# Design review: a minibinder for a Kitasatospora WXG100 protein

The binder covers a long, mostly helical surface of its target, a WXG100 family type VII secretion target from Kitasatospora. Leucines, methionines and aromatic residues run along this surface, interspersed with polar and charged side chains. The starting design is a 65-residue minibinder with two helices.

Target sequence: MADIQLQHEAIDNAFQELISAAQTMQSNLDELVQQLQTLAQQSGSYKEAFQDFFKVVHDNETQMHDDIHKGAQILDTMNHTMRYADQAAAAGF

Starting binder sequence: PSEKEALFYINRILMRFPIFDAKSELLKALIEDAKNGGKDPELKKKIKKMIKEIKKMQLAILNSQ

Modelled complex:
């Protein structure tokens, strides 16, 4: 019984840390994308190349969102709560 | 069963963090290239390598079902 509680606590802590780190990394990417979009508006040739790069940058965000959402649902079911779904939403996922 | 499933998604999230780093470095290289007017052939070569590496990493995760 104590081992199960320690396992759940470790899983909960890992998920909370991952969500926080993901939010920070996503915010940093968004800032860099904004800088590049500003520069790309100044050049037609960069504008075309930017669309290709933009797709590469964004594909991971969708998959990360889906994995976070599924993980949150399973943790909420495991703990009989709505806490992790709310936490993910507050972090922007 | 629920613990295993939670760890599975935690691990999938963790596996994507190197891709975040690679995308950050790609964006920084693109910003540098734009500031140099796109006139650095070695930087353009590096950027193409970075894109190929990111696509490879994304595909590997997609196939890890």
């Amino acid at each position: 019984m104590a081992d199960i509680q320690l396992q759940h606590e470790a899983i909960d802590n890992a998920f909370q840390e991952l969500i926080s780190a993901a939010q920070t990394m996503q915010s940093n990417l968004d800032e860099l994308v904004q800088q590049l979009q500003t520069l790309a508006q100044q050049s037609g040739s960069y504008k075309e190349a930017f669309q290709d790069f933009f797709k590469v940058v964004h594909d991971n965000e969708t998959q990360m969102h889906d994995d976070i959402h599924k993980g949150a649902q399973i943790l909420d079911t495991m703990n009989h709560t709505m806490r992790y779904a709310d936490q993910a939403a507050a972090a922007g996922f | 069963p629920s613990e295993k499933e939670a760890l599975f998604y935690i691990n999938r999230i963790l596996m994507r963090f190197p891709i975040f780093d690679a995308k950050s470095e790609l964006l920084k290289a693109l910003i540098e290239d734009a500031k140099n007017g796109g006139k650095d052939p070695e930087l353009k070569k590096k950027i193409k390598k970075m894109i190929k590496e990111i696509k490879k990493m994304q595909l590997a995760i997609l196939n890890s079902q």

All structures and binding effects described here are computed, and only experiments could confirm them.

## 1. Binder positions 16 and 58

Changing arginine 16 to asparagine and glutamine 58 to methionine is predicted to strengthen binding. On the binder's first helix, Arg16 contacts target Gln63 and Met64 and forms a salt bridge with Asp67, whereas Asn16 finds no steady partner. On the second helix, Gln58 hydrogen-bonds to the backbone of target Val56, while Met58 lies against target Leu29, Val56, Val57 and Asn60.

Methionine plausibly suits this largely nonpolar patch, but the binder also shifts on the target, and neither change is tested alone. Both carry forward in the current lead.

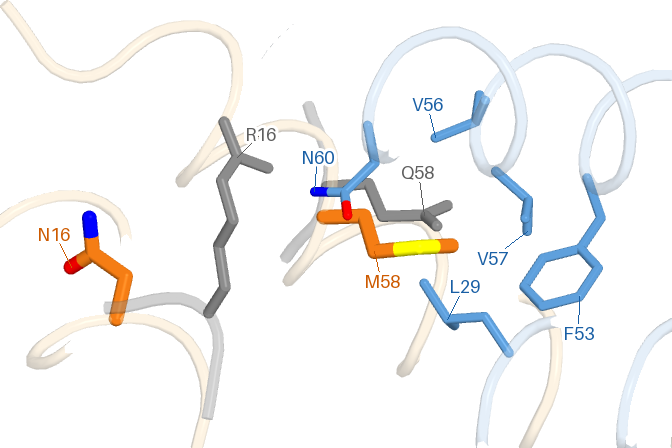
Arginine 16 to asparagine and glutamine 58 to methionine, with the old binder laid onto the new pose: old side chains are gray, new ones orange, and target Leu29, Phe53, Val56, Val57 and Asn60 blue. Throughout, dashed lines are the polar contacts of just the one model drawn; the text goes by what most predictions agree on, which may be fewer bonds.

## 2. Binder position 2

Serine 2 to tyrosine ranks worse than the current lead and is dropped. In the binder's opening loop, serine only grazes target Ile74 and Met78, while tyrosine rests against both and Thr77. The added contact does not explain the poorer result.

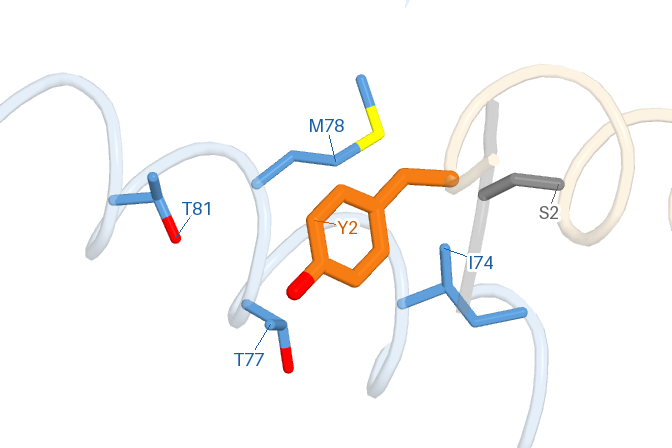
Serine 2 to tyrosine, beside target Ile74, Thr77, Met78 and Thr81.

## 3. Binder positions 17 and 44

Phenylalanine 17 to tyrosine, together with lysine 44 to alanine, is disfavored by the calculation. Binder Tyr17 keeps contact with target Met25 and adds a hydrogen bond to Asn60, and binder Ala44 still touches target Tyr46. Partly burying a hydroxyl or shortening the lysine could be costly, but the two effects cannot be separated. Neither change is kept.

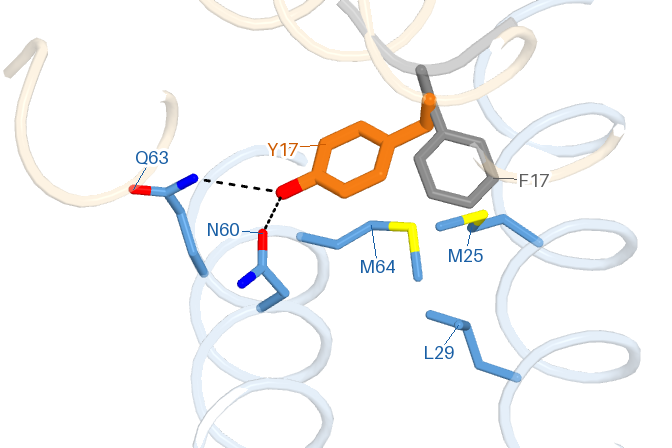
Phenylalanine 17 to tyrosine, near target Met25, Asn60 and Met64.

## 4. Binder position 23

Lysine 23 to valine is predicted to stabilize the complex. In the current lead, this first-helix lysine has no lasting contact with the target. Valine settles against target Leu29 and Leu32, which suggests that a compact nonpolar group suits these leucines better than a long, charged one. Contacts elsewhere also rearrange and may contribute. This design becomes the current lead.

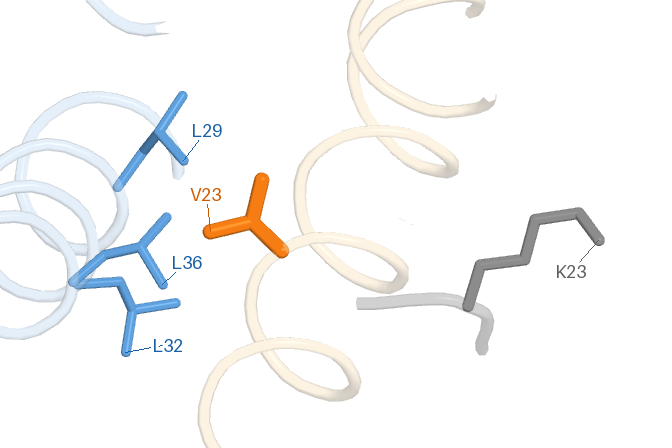
Lysine 23 to valine, with the old binder laid onto the new pose beside target Leu29, Leu32 and Leu36.

## 5. Binder position 20

Changing phenylalanine 20 to asparagine is expected to hurt binding. The ring, midway along the binder's first helix, spans target Met25, Asn28, Leu29 and Leu32. Asparagine retains Met25 and hydrogen-bonds to Asn28 but loses both leucines. The penalty may reflect asparagine's poor fit in helices more than the lost contacts. Phenylalanine stays.

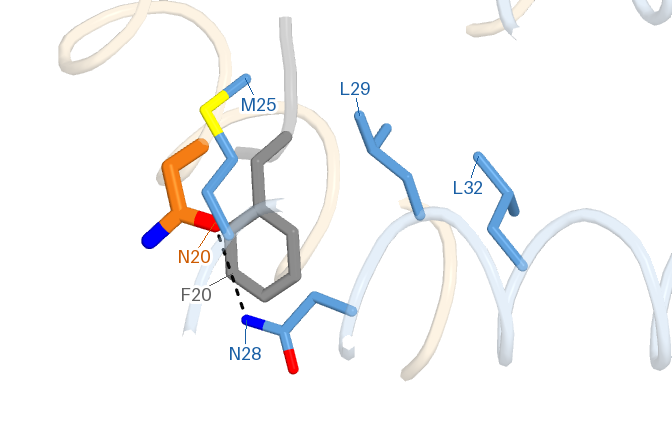
Phenylalanine 20 to asparagine, facing target Met25, Asn28, Leu29 and Leu32.

## 6. Binder position 17

Phenylalanine 17 to valine ranks about the same as the current lead. The ring reaches target Leu18, Ala21, Ala22 and Met25, while valine merely brushes Met25. Those ring contacts therefore seem dispensable, though the change offers no gain and is not adopted.

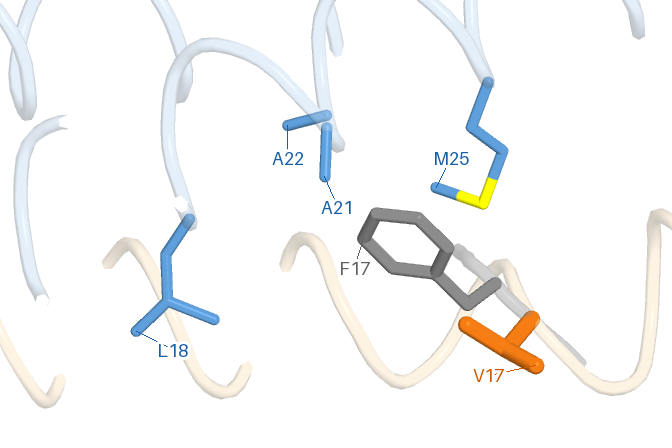
Phenylalanine 17 to valine, with target Leu18, Ala21, Ala22 and Met25.

## 7. Binder positions 27 and 30

Together, leucine 27 to glutamine and leucine 30 to arginine are predicted to weaken binding. On the binder's first helix, Leu27 meets target Gln35, Leu36 and Leu39, and Leu30 meets target Tyr46. Both replacements hydrogen-bond to target Gln35 and touch a nearby leucine, but neither reaches Leu36 or Tyr46.

The new bonds may not repay the cost of putting polar groups on a mostly hydrophobic surface. Either change could be responsible, and both leucines remain.

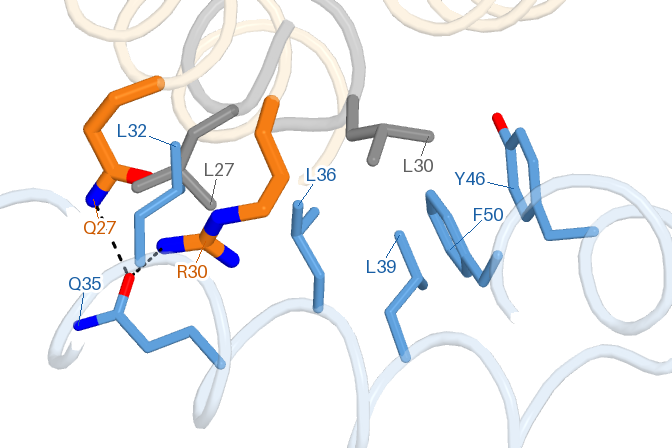
Leucine 27 to glutamine and leucine 30 to arginine, near target Gln35, Leu36, Leu39 and Tyr46.

## 8. Binder position 22

Alanine 22 to leucine leaves predicted binding essentially unchanged. Neither side chain makes steady contact with the target from this first-helix site, so the extra bulk presumably has nothing to engage. The current lead keeps alanine.

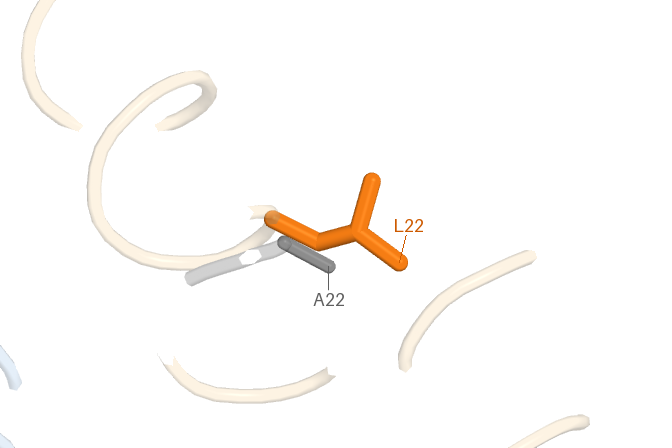
Alanine 22 to leucine, with no target residue close enough to draw.

## 9. Binder position 9

The calculation is indifferent to changing tyrosine 9 to phenylalanine. Both rings, early in the binder's first helix, lie against target Asp67, Lys70 and Ile74, suggesting that the hydroxyl contributes little. Tyrosine is retained.

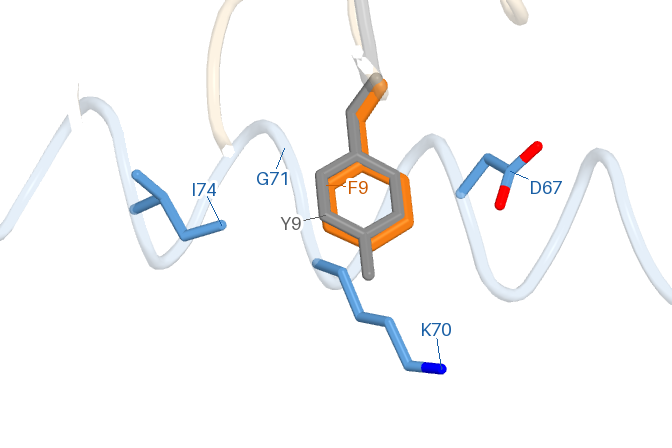
Tyrosine 9 to phenylalanine, beside target Asp67, Lys70, Gly71 and Ile74.

## 10. Binder positions 6 and 17

Pairing alanine 6 to methionine with phenylalanine 17 to leucine is expected neither to help nor to hurt. Binder Ala6 touches only target Ile74, whereas methionine also reaches Phe15, Gly71 and Leu75. Binder Leu17 keeps only target Met25 among the ring's partners. A gain may offset a loss, or both changes may be neutral. Neither carries forward.

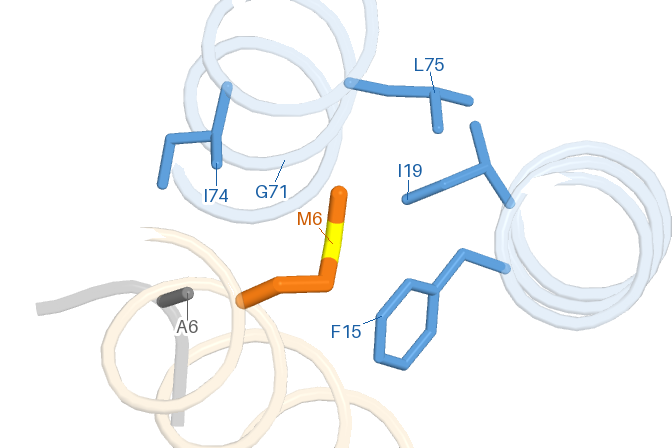
Alanine 6 to methionine, near target Phe15, Gly71, Ile74 and Leu75.

## 11. Binder position 48

Lysine 48 to methionine ranks level with the current lead and is set aside. Either side chain leans from the binder's second helix onto target Tyr46, a loop residue. That contact apparently does not need a positive charge.

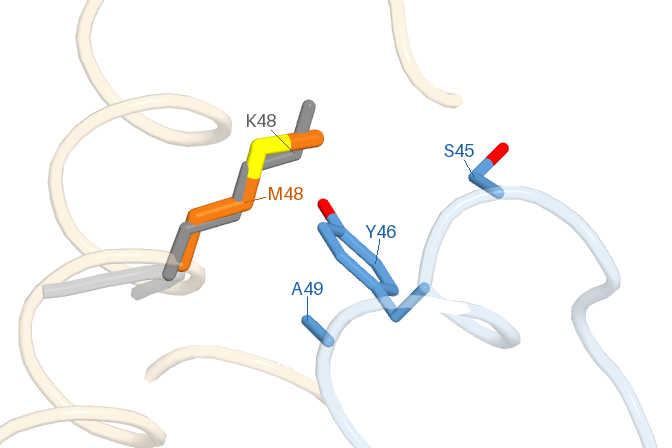
Lysine 48 to methionine, beside target Ser45, Tyr46 and Ala49.

## 12. Binder positions 17 and 27

Phenylalanine 17 to valine with leucine 27 to isoleucine has no clear effect on predicted stability. Binder Val17 again only skims target Met25. Binder Ile27 preserves the leucine's contacts with target Gln35, Leu36 and Leu39 and adds Leu32, so this patch seems to accept either branched hydrophobic shape. The current lead stands.

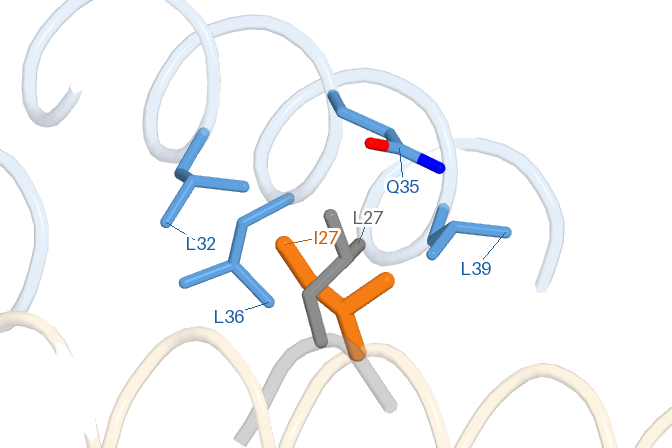
Leucine 27 to isoleucine, facing target Leu32, Gln35, Leu36 and Leu39.

## 13. Binder position 48

Changing lysine 48 to valine is neither favored nor disfavored by the calculation. Valine maintains the contact with target Tyr46 and adds Ala49. As in round 11, the position appears tolerant, and lysine stays.

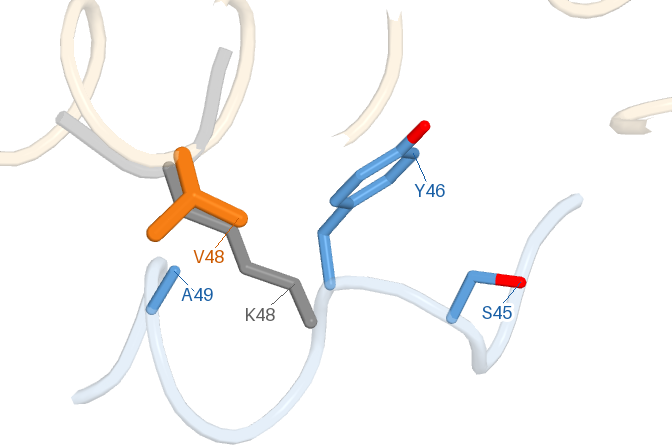
Lysine 48 to valine, with target Ser45, Tyr46 and Ala49.

## 14. Binder position 20

Phenylalanine 20 to tyrosine ranks about even with the current lead. Both rings cover target Met25, Asn28, Leu29 and Leu32, and the hydroxyl seems to be accommodated without benefit. The change is not kept.

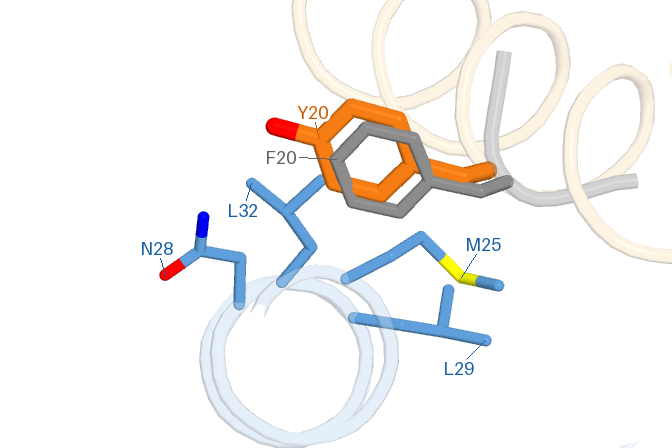
Phenylalanine 20 to tyrosine, beside target Met25, Asn28, Leu29 and Leu32.

## 15. Binder position 12

Predicted binding holds steady on changing arginine 12 to isoleucine. The first-helix arginine touches target Gln63 and forms a salt bridge with Asp67, while isoleucine simply rests against Asp67. Binder Gln65 gains a hydrogen bond to that aspartate, so the salt bridge may be either compensated or of little value. Arginine remains.

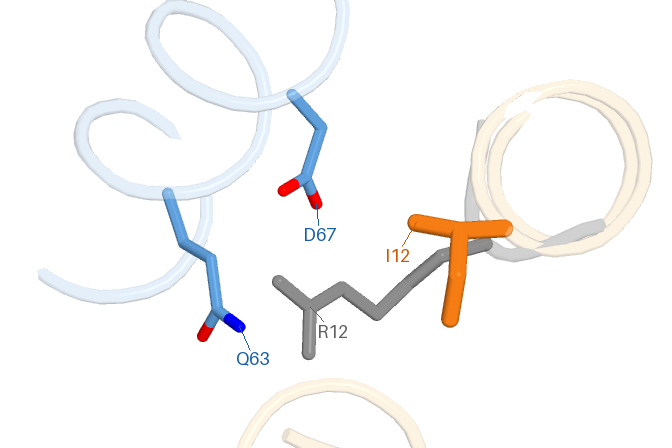
Arginine 12 to isoleucine, near target Gln63 and Asp67.

## 16. Binder position 20

Phenylalanine 20 to glutamine is predicted to be neutral and is not adopted. Of the ring's target partners, glutamine keeps only Met25, which binder Asn16 now also touches. Glutamine loses the same leucines as asparagine does in round 5, so that loss alone cannot explain the earlier penalty. Its greater compatibility with helices is one possible difference.

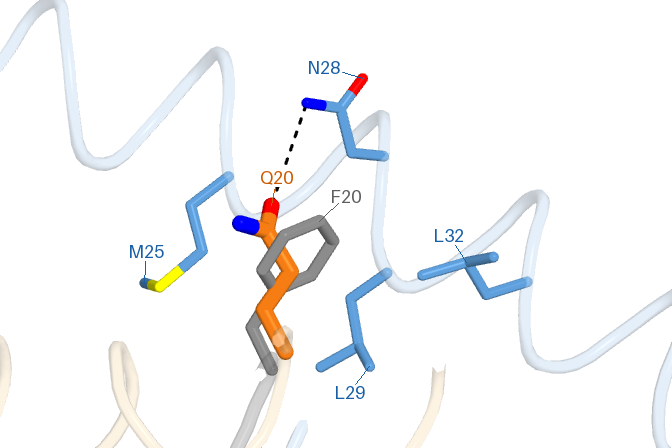
Phenylalanine 20 to glutamine, with target Met25, Asn28, Leu29 and Leu32.

## 17. Binder positions 33 and 48

Aspartate 33 to isoleucine, combined with lysine 48 to asparagine, ranks far worse. In the current lead, both binder residues engage target Tyr46, Asp33 through a hydrogen bond and Lys48 through packing. The variant cannot be placed reliably on the target, so its contacts are unknown.

Isoleucine's side chain cannot make that hydrogen bond, and position 48 tolerates other changes, which casts suspicion on position 33. However, asparagine could also unsettle the second helix, and neither change is isolated. Both are discarded.

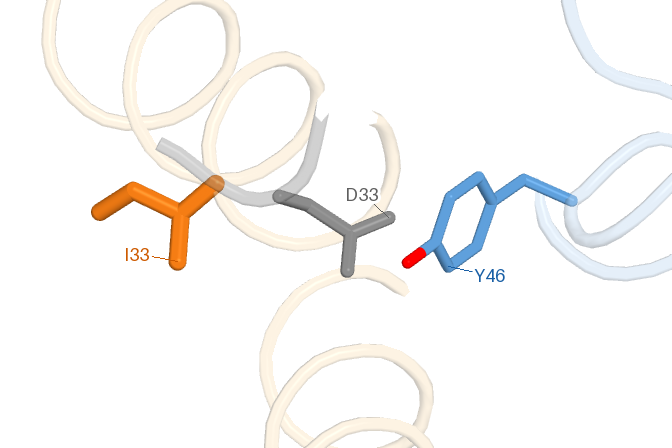
Aspartate 33 to isoleucine, with the variant laid onto the earlier design's pose beside target Tyr46.

## 18. Binder position 20

Changing phenylalanine 20 to threonine makes little difference to predicted binding. Threonine has only glancing contact with target Met25, Leu29 and Leu32, while binder Asn16 again picks up Met25. Threonine is not a strong helix former either, so helix preference is at best a partial explanation for round 5. Phenylalanine is retained.

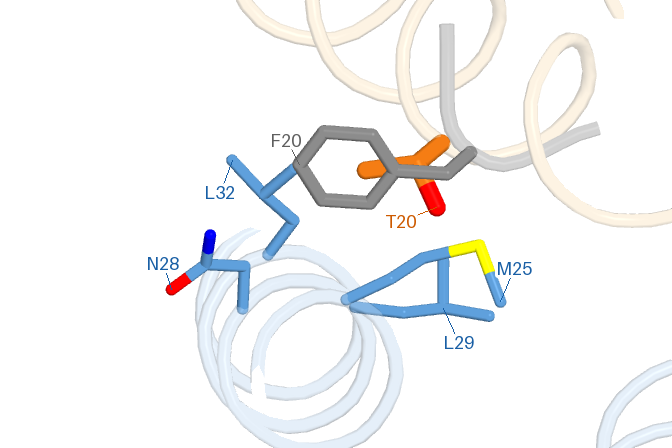
Phenylalanine 20 to threonine, facing target Met25, Asn28, Leu29 and Leu32.

## The resulting design and what the target wants

The best design is the lead from round 4, carrying arginine 16 to asparagine, lysine 23 to valine and glutamine 58 to methionine. It ranks far better than the start, and its interface is predicted with confidence. In this model, binder Asn16 hydrogen-bonds to target Asn60 and touches Met64.

Final binder sequence: PSEKEALFYINRILMNFPIFDAVSELLKALIEDAKNGGKDPELKKKIKKMIKEIKKMMLAILNSQ

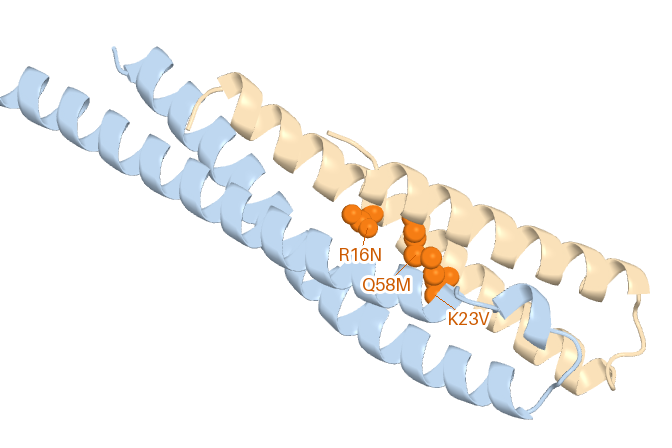
The whole final complex, with the target pale blue, the binder pale orange and side chains that differ from the start as orange spheres.

The predictions favor nonpolar side chains facing the target's leucine-rich stretch from Leu29 to Leu39: valine at binder position 23, and leucine or isoleucine at 27. They also favor binder Met58, introduced together with Asn16, against target Phe53, Val56 and Val57. Binder Leu30, Asp33 and Lys44 gather around target Tyr46 and are worth preserving, although the evidence for each comes from paired changes. Binder Ile10, Ile13, Leu26, Ile51, Lys55 and Leu62 also line the modelled interface but are untested.

Binder positions 9, 12, 17, 20, 22 and 48 each accept at least one substitute without predicted gain or loss. The calculation disfavors tyrosine at 2, asparagine at 20, tyrosine at 17 with alanine at 44, glutamine at 27 with arginine at 30, and especially isoleucine at 33 with asparagine at 48. Extra contact or a new hydrogen bond is not, by itself, enough to strengthen predicted binding on this surface.